# Reshaping a nanobody against the ribonuclease P protein

The surface this nanobody covers combines a strand edge, a neighboring helix and nearby loops, with nonpolar side chains lying among charged ones. It belongs to the protein component of ribonuclease P from Alphaproteobacteria.

Target sequence: MSLPHLKKRKEFLAANKAPYQARPSVVVQCRARNDETDDMRIGFTATKKTGNAVARNRAKRRMREAARALLPQHGRPGHDYVFIARDATKSCDWQGLLDDVKRALIRLSPKV

Starting nanobody: EVQLLESGGGEVQPGGSLRLSCAASGFTVSTSLLSWYRQAPGKQREWVSTINSAGNINYAESVKGRFTISRDNAKNTLYLQMSSLRAEDTAVYYCAKIDILRPGDYEIFKYYWGQGTLVTVKP

Folding the sequences together gives this model.
Amino acid sequence: MSLPHLKKRKEFLAANKAPYQARPSVVVQCRARNDETDDMRIGFTATKKTGNAVARNRAKRRMREAARALLPQHGRPGHDYVFIARDATKSCDWQGLLDDVKRALIRLSPKV
Amino acid sequence: EVQLLESGGGEVQPGGSLRLSCAASGFTVSTSLLSWYRQAPGKQREWVSTINSAGNINYAESVKGRFTISRDNAKNTLYLQMSSLRAEDTAVYYCAKIDILRPGDYEIFKYYWGQGTLVTVKP
């Protein structure tokens, strides 16, 4: 059994025109893959503007845990997501981060 | 190979109850991230409920208080107990297994679906 092709993860993160929602503690981008699969693929990024390596790793960890809590409920199968850290991501109140992610995911879902 | 087989759908009067079953093979229900989804005619598939490997449960607001997700480890089966059924609950119900894969710094939520079971709540 092999994992999906790892070399495509950088290409996945290079989406430059994807719809996004910027919240006080996080930015979430989303785009459809249109590849007949239902998988969700999720990337996490933090630039040097969000702090040193320790701060960036904490921010990514917090975003990963928020994604695991909320994407089963509010994510769209067949879509790619990128979570982008902001300055507050590493240290804001946990419920506040969850609320920001949830609101971003809902706003990224088209109305039926 | 991972397989999910839904059953228990049928016709029911408003206010009635049904229990859906999802028989699993190729994996262990008790340690899996499992969900129910439903799809009404002409609508997108919608999330109903999730139980994670730790046993934590979440419901969509539209079904909270009326539906109960559970699992039977001995039978390797996931259930959805539905009560106080309404016309808007009419849909094909799907169970899903979600694998979380971590290739490097990325996560992939991989879905495995059953074939679905139809629930019809009569007008």
């Amino acid at each position: 059994m092999s994992l999906p092709h790892l070399k495509k993860r950088k290409e996945f993160l290079a989406a430059n025109k994807a719809p996004y929602q910027a919240r006080p503690s996080v930015v979430v981008q989303c785009r459809a893959r249109n590849d007949e699969t239902d998988d969700m693929r999720i990337g996490f990024t933090a630039t040097k503007k969000t702090g040193n390596a320790v701060a960036r790793n904490r921010a990514k960890r917090r975003m990963r845990e928020a994604a695991r809590a909320l994407l089963p409920q509010h994510g769209r199968p067949g879509h790619d997501y990128v979570f982008i850290a902001r300055d507050a991501t590493k240290s804001c109140d946990w419920q506040g981060l969850l609320d920001d992610v949830k609101r971003a995911l809902i706003r990224l879902s088209p109305k039926v | 190979e991972v397989q999910l087989l839904e059953s228990g759908g049928g016709e029911v009067q408003p206010g009635g109850s049904l229990r859906l079953s999802c028989a699993a093979s190729g994996f262990t229900v008790s340690t899996s991230l499992l969900s129910w989804y439903r799809q009404a005619p002409g609508k997108q598939r919608e999330w109903v409920s999730t139980i994670n490997s730790a046993g934590n449960i979440n419901y969509a607001e539209s079904v909270k208080g009326r539906f109960t997700i559970s699992r039977d480890n001995a039978k390797n089966t996931l259930y959805l107990q539905m009560s106080s059924l309404r016309a808007e609950d009419t849909a094909v119900y799907y169970c899903a297994k979600i694998d979380i894969l971590r290739p490097g710094d990325y996560e992939i939520f991989k879905y495995y679906w059953g074939q679905g079971t139809l629930v019809t709540v009569k007008p």

Residues are numbered sequentially along each chain, without an antibody numbering scheme. The binder's CDR3 loop hydrogen-bonds to the target backbone at Met40 and Ile42 and reaches the helix bearing Arg64 and Arg68, while CDR2 and the framework add contacts around it.

All structures here are computed, so every effect on binding is a prediction rather than a measurement. Each trial makes one replacement in the current lead, the best design up to that point.

## Trial 1: Phe109Gln

Predicted affinity decreases sharply with Phe109Gln. This CDR3 phenylalanine rests against target Met40, Ile42, Arg68, Leu71 and Pro72, and its backbone pairs with that of Met40. With glutamine, the binder cannot be placed reliably. A polar amide is probably a poor substitute for a ring in such largely nonpolar surroundings.

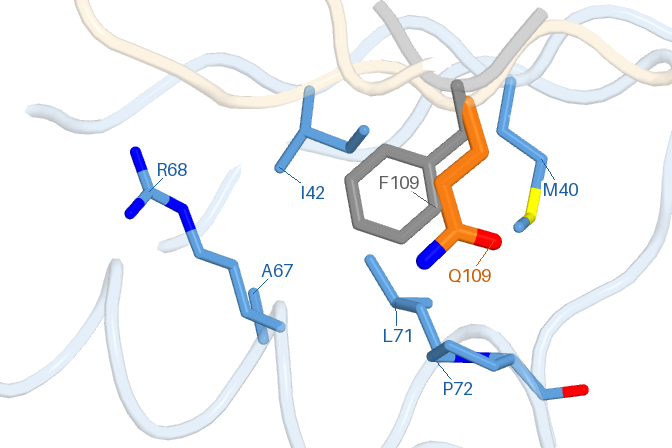
Phe109Gln overlaid on the earlier pose, with the old side chain gray, the new one orange, and target residues including Met40, Ile42 and Leu71 blue. Only one of the repeated predictions is pictured each time, with dashes for its possible hydrogen bonds; a bond that most other predictions lack is treated as absent in the text.

## Trial 2: Ile108Asp

Ile108Asp is strongly disfavored by the calculation. The isoleucine, also in CDR3, touches target Pro4 and Asp39, whereas the variant has no dependable bound arrangement. Aspartate removes nonpolar surface and may bring a negative charge close to Asp39, and either effect could contribute.

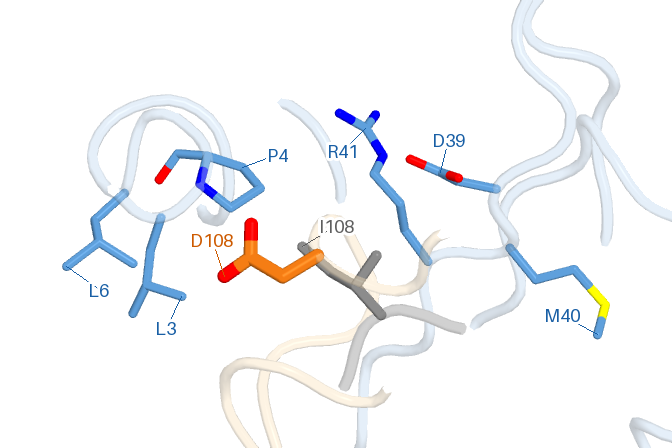
Ile108Asp superimposed on the earlier pose, near target Pro4, Asp39 and Arg41.

## Trial 3: Leu101Asp

Leu101Asp is predicted to be harmful. In CDR3, leucine meets target Leu3, but aspartate finds no lasting partner. Binder Leu33 gains a contact with target Pro72, which apparently does not make up for losing the hydrophobic pairing.

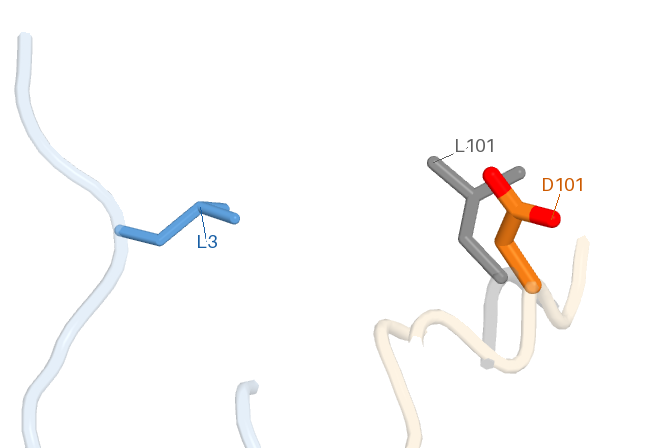
Leu101Asp beside target Leu3.

## Trial 4: Tyr111Phe

Tyr111Phe leaves predicted affinity about the same and is not adopted. Late in CDR3, either ring lies against target Asp38, Met40 and Pro77. A backbone hydrogen bond to target Asp39 disappears, and binder Leu33 picks up target Pro72. The tyrosine hydroxyl seems to add little.

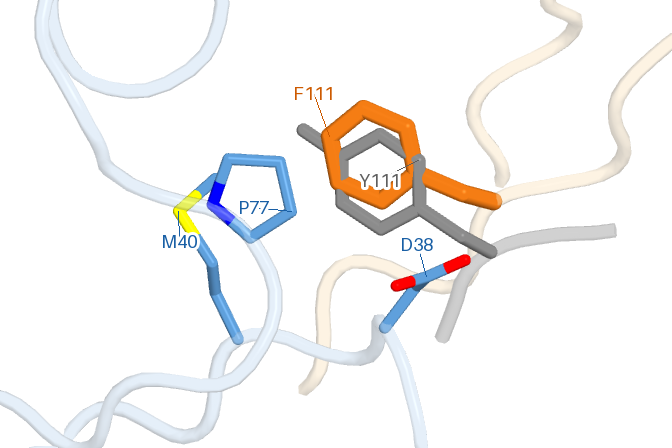
Tyr111Phe with target Asp38, Met40 and Pro77.

## Trial 5: Gly104Met

The calculation disfavors Gly104Met. Neither residue holds a steady contact with the target, and binder Ile108 even gains one with target Leu3, so the contacts do not explain the result. Glycine permits backbone angles that other residues resist, and the middle of CDR3 may need that freedom.

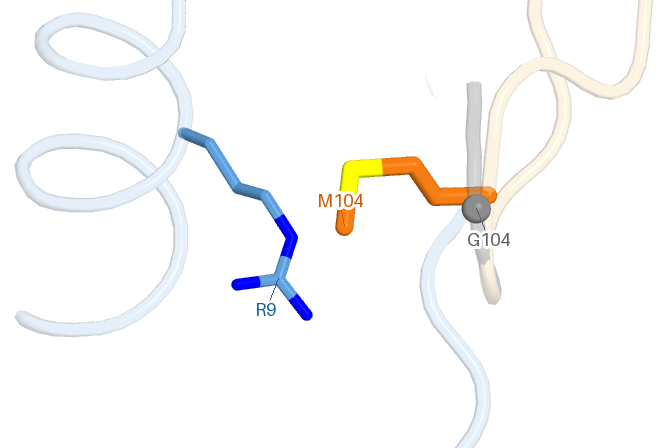
Gly104Met shown with target Arg9.

## Trial 6: Tyr106Asp

Tyr106Asp causes a large decrease in predicted affinity. The CDR3 tyrosine contacts target Arg9, Phe12 and Gly43, while the aspartate variant yields no convincing complex. An acid might look attractive near an arginine, but the nonpolar bulk it displaces probably matters more.

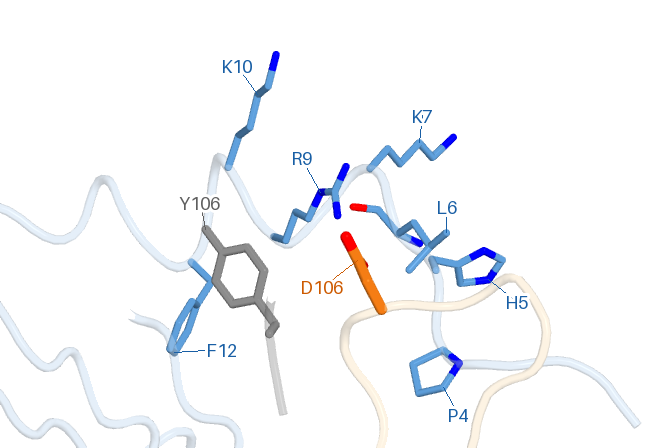
Tyr106Asp laid onto the earlier pose, near target Leu6, Arg9 and Phe12.

## Trial 7: Tyr111Asp

Tyr111Asp is predicted to be very harmful. The ring that covers target Asp38, Met40 and Pro77 is gone, and the binder's placement becomes uncertain. Since phenylalanine is tolerated here, the likely causes are lost ring packing and repulsion from target Asp38 and Asp39.

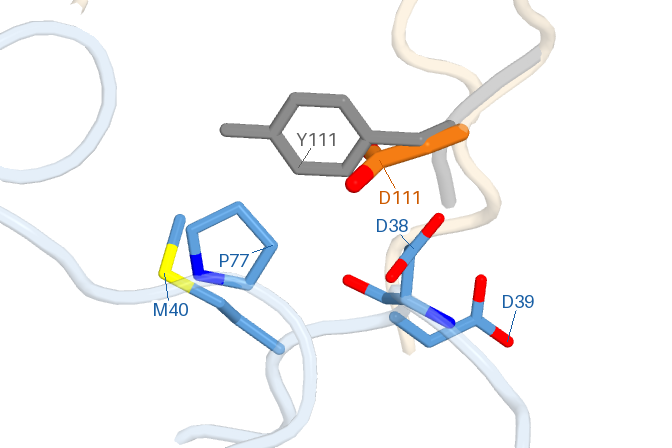
Tyr111Asp overlaid on the earlier pose, with target Asp38, Asp39, Met40 and Pro77.

## Trial 8: Ile100Asp

Predicted affinity increases with Ile100Asp, and this variant becomes the current lead. Where the CDR3 isoleucine merely leans on target Arg68, aspartate forms a salt bridge with it.

Elsewhere, binder Gly104 and Tyr106 gain backbone hydrogen bonds to target Arg64, and binder Leu33 meets target Pro72. Packing is lost between binder Glu107 and target Arg64, and between binder Ile108 and target Asp39. The benefit may come from matching the helix's positive charge, from the resettled loop, or from both.

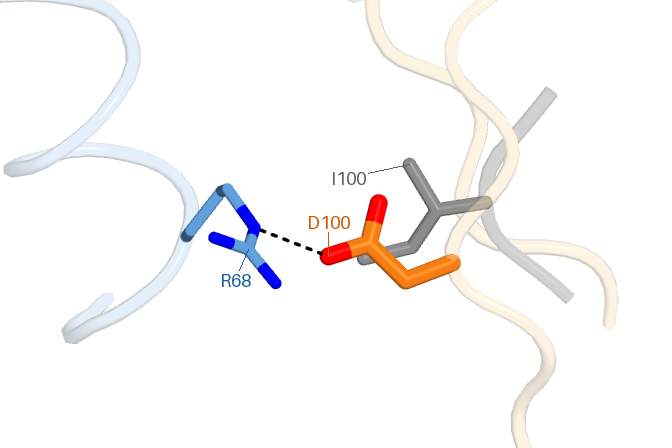
Ile100Asp beside target Arg68.

## Trial 9: Glu107Asp

Against the new lead, Glu107Asp is heavily disfavored. The CDR3 glutamate forms salt bridges with both target Arg64 and Arg68. Aspartate keeps the backbone pairing with target Ile42 and the packing against Ile42 and Phe44, but bridges only to Arg64.

Binder Gly104 and Tyr106 also lose their hydrogen bonds to Arg64, and new packing elsewhere does not compensate. With one methylene fewer, aspartate appears too short to serve both arginines.

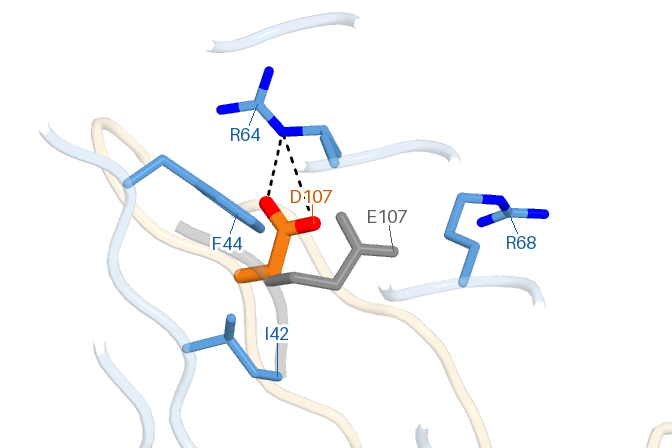
Glu107Asp among target Ile42, Phe44, Arg64 and Arg68.

## Trial 10: Phe109Tyr

With Phe109Tyr, predicted affinity decreases steeply. Phenylalanine in the current lead nestles among target Met40, Ile42, Leu71 and Pro72, and adding a hydroxyl leaves no trustworthy bound model. The site may lack room for the extra oxygen, or a hydrogen-bond partner to offset the cost of burying it.

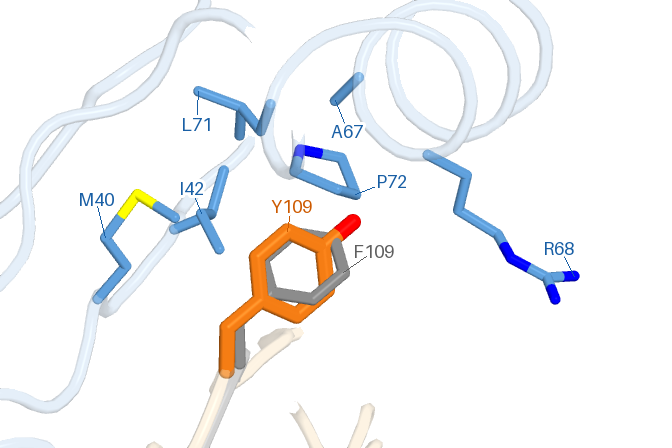
Phe109Tyr with target Met40, Ile42, Leu71 and Pro72.

## Trial 11: Asn58Phe

Asn58Phe is predicted to be helpful, and it joins Asp100 in the current lead. This CDR2 position touches target Gln73 both before and after, while binder Tyr106 loses contact with target Phe12. A broad ring may cover the glutamine better than a small amide does, though the contacts alone do not establish why the design improves.

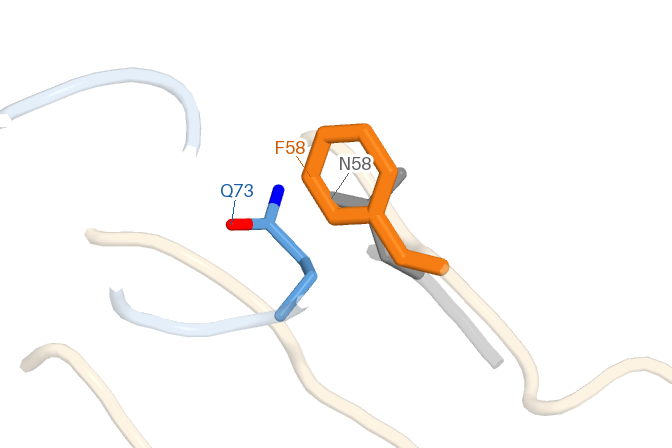
Asn58Phe next to target Gln73.

## Trial 12: Tyr111Phe

In the lead carrying Phe58 and Asp100, Tyr111Phe is predicted to be harmless but brings no clear gain, so tyrosine stays. Contacts with target Asp38, Met40 and Pro77 are all preserved. Seeing this in a second background strengthens the inference that the ring is the useful part.

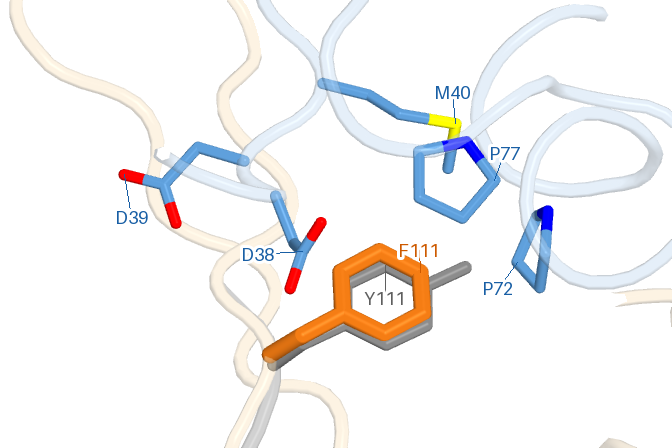
Tyr111Phe near target Asp38, Met40, Pro72 and Pro77.

## Trial 13: Arg102Thr

Arg102Thr makes little difference to predicted affinity and is not carried forward. The CDR3 arginine presses against target Arg64 and Arg68 despite sharing their charge, whereas threonine only grazes them.

The variant also loses the salt bridge from binder Asp100 to Arg68 and the hydrogen bond from binder Gly104 to Arg64. Relief from repulsion may be roughly canceled by these losses.

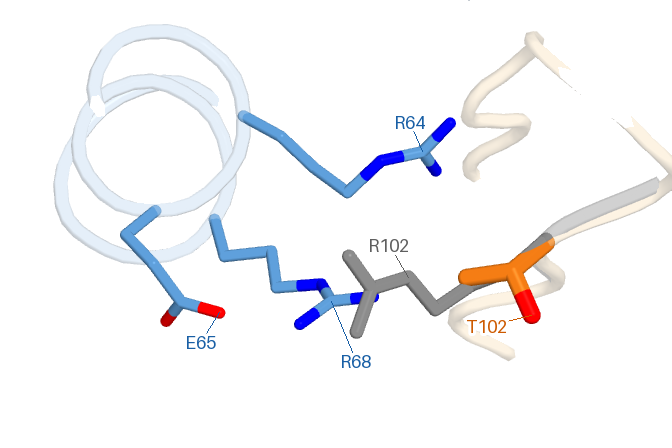
Arg102Thr with target Arg64, Glu65 and Arg68.

## Trial 14: Phe109Tyr

Repeated with Phe58 present, Phe109Tyr is again strongly disfavored. Phenylalanine's fit against target Met40, Ile42, Leu71 and Pro72 gives way to an uncertain placement of the binder. Taken with the glutamine result, this suggests that the site rejects polar groups even when the ring is retained.

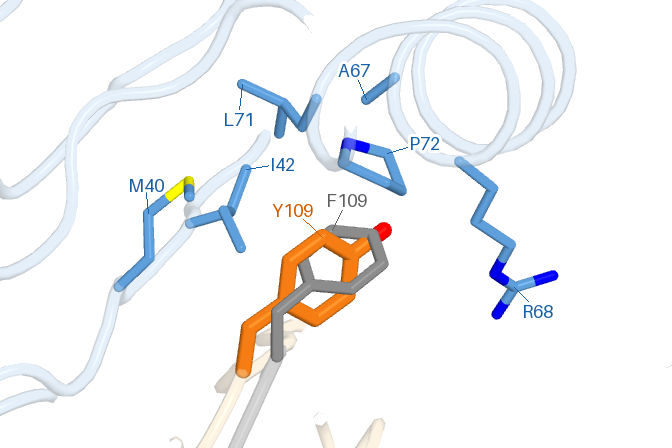
Phe109Tyr amid target Met40, Ile42, Ala67 and Leu71.

## Trial 15: Glu107Asp

Glu107Asp decreases predicted affinity in this lead too, though less severely than before. The shorter acid again keeps its salt bridge to target Arg64 and loses the one to Arg68, while binder Gly104 and Tyr106 give up their hydrogen bonds to Arg64. The recurring pattern suggests that reach matters as well as charge.

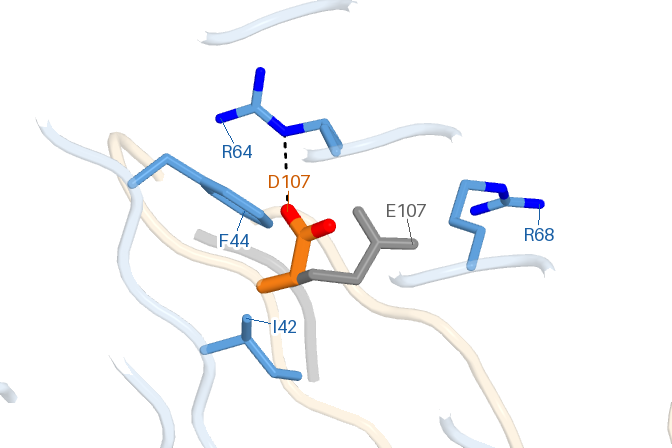
Glu107Asp alongside target Ile42, Phe44, Arg64 and Arg68.

## Trial 16: Tyr106Ile

The calculation is essentially indifferent to Tyr106Ile, and the current lead keeps tyrosine. In this lead the ring lies against target Leu3 and Leu6. Isoleucine touches Leu6 and Phe12 and preserves the backbone hydrogen bond to target Arg64. A branched hydrophobic side chain can apparently stand in for the aromatic one.

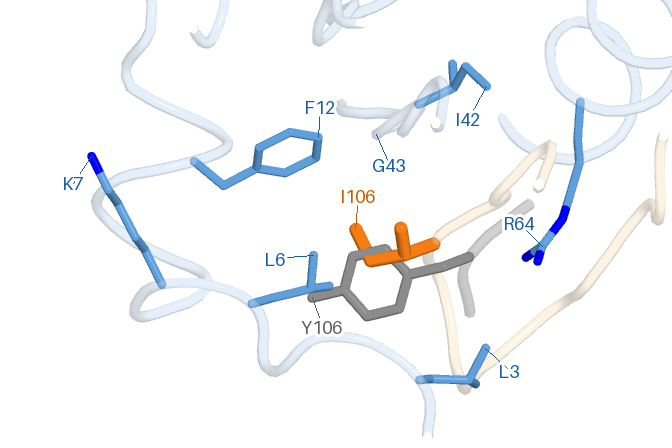
Tyr106Ile with target Leu3, Leu6, Phe12 and Arg64.

## Trial 17: Asp105Gln

Asp105Gln is predicted to be neutral and is not retained. The CDR3 aspartate only brushes target Phe44 and Arg64, and glutamine makes similarly faint contact with these and Lys60. Such loose engagement probably explains why removing the charge matters so little.

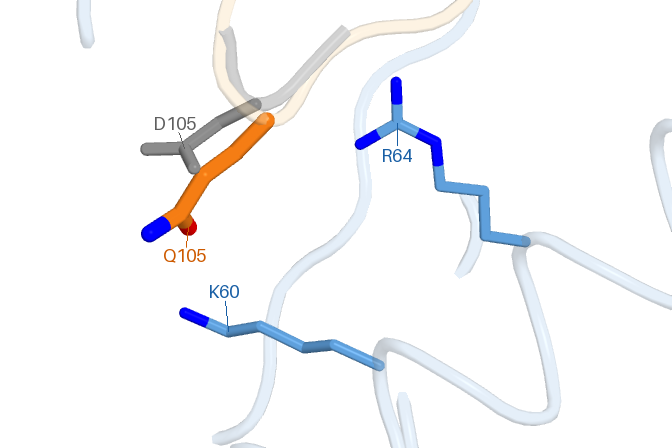
Asp105Gln near target Lys60 and Arg64.

## Trial 18: Tyr106Asn

Predicted affinity decreases greatly with Tyr106Asn. Tyrosine offers packing against target Leu3 and Leu6 and a backbone hydrogen bond to Arg64, but with asparagine no reliable complex emerges. Because neutral asparagine and charged aspartate both fare badly while isoleucine is tolerated, hydrophobic bulk is the likeliest requirement.

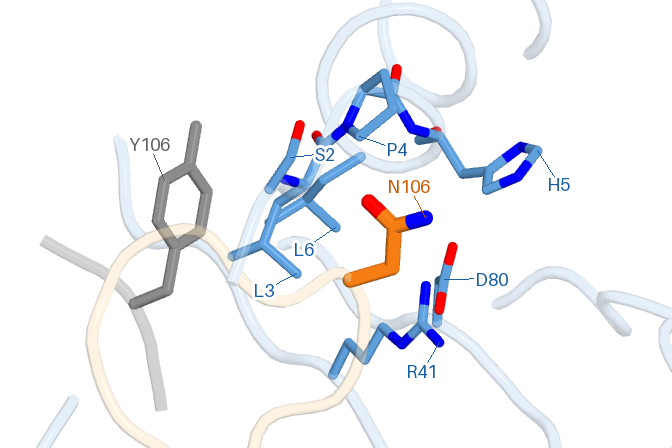
Tyr106Asn superimposed on the earlier pose, near target Leu3, Pro4, Leu6 and Arg41.

## The design with Asn58Phe and Ile100Asp

The best design overall carries Asn58Phe and Ile100Asp, and the calculation strongly favors it over the starting nanobody. Its interface is modeled with confidence.

Final sequence: EVQLLESGGGEVQPGGSLRLSCAASGFTVSTSLLSWYRQAPGKQREWVSTINSAGNIFYAESVKGRFTISRDNAKNTLYLQMSSLRAEDTAVYYCAKIDDLRPGDYEIFKYYWGQGTLVTVKP

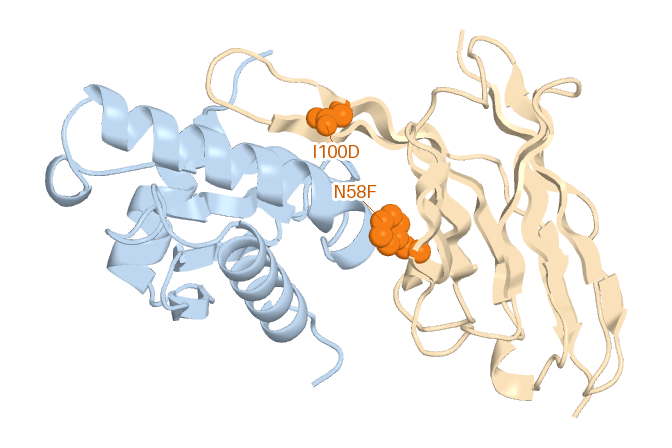
The whole final complex, with the target pale blue, the binder pale orange, and the side chains from Asn58Phe and Ile100Asp as orange spheres.

## What this target wants from a binder

The predictions favor a CDR3 that pairs its backbone with target Met40 and Ile42 and surrounds that pairing with nonpolar side chains. Binder position 109 prefers phenylalanine, even over tyrosine. Position 111 accepts either of those rings, and position 106 accepts tyrosine or isoleucine. Ile108 and Leu101 are both preferred to aspartate.

At target Arg64 and Arg68, the predictions favor well-placed acids: glutamate at binder position 107, long enough to reach both, and aspartate at 100. In CDR2, phenylalanine at 58 is preferred to asparagine against target Gln73. Binder positions 102 and 105 tolerate the one alternative tried at each.

The changes predicted to be worth avoiding are polar groups at binder position 109, small polar residues at 106, a shorter acid at 107 and methionine in place of Gly104. Although the target is rich in arginine, aspartate is disfavored at binder positions 101, 106, 108 and 111. Among the sites tried, added negative charge is favored only where the model gives it a direct positive partner.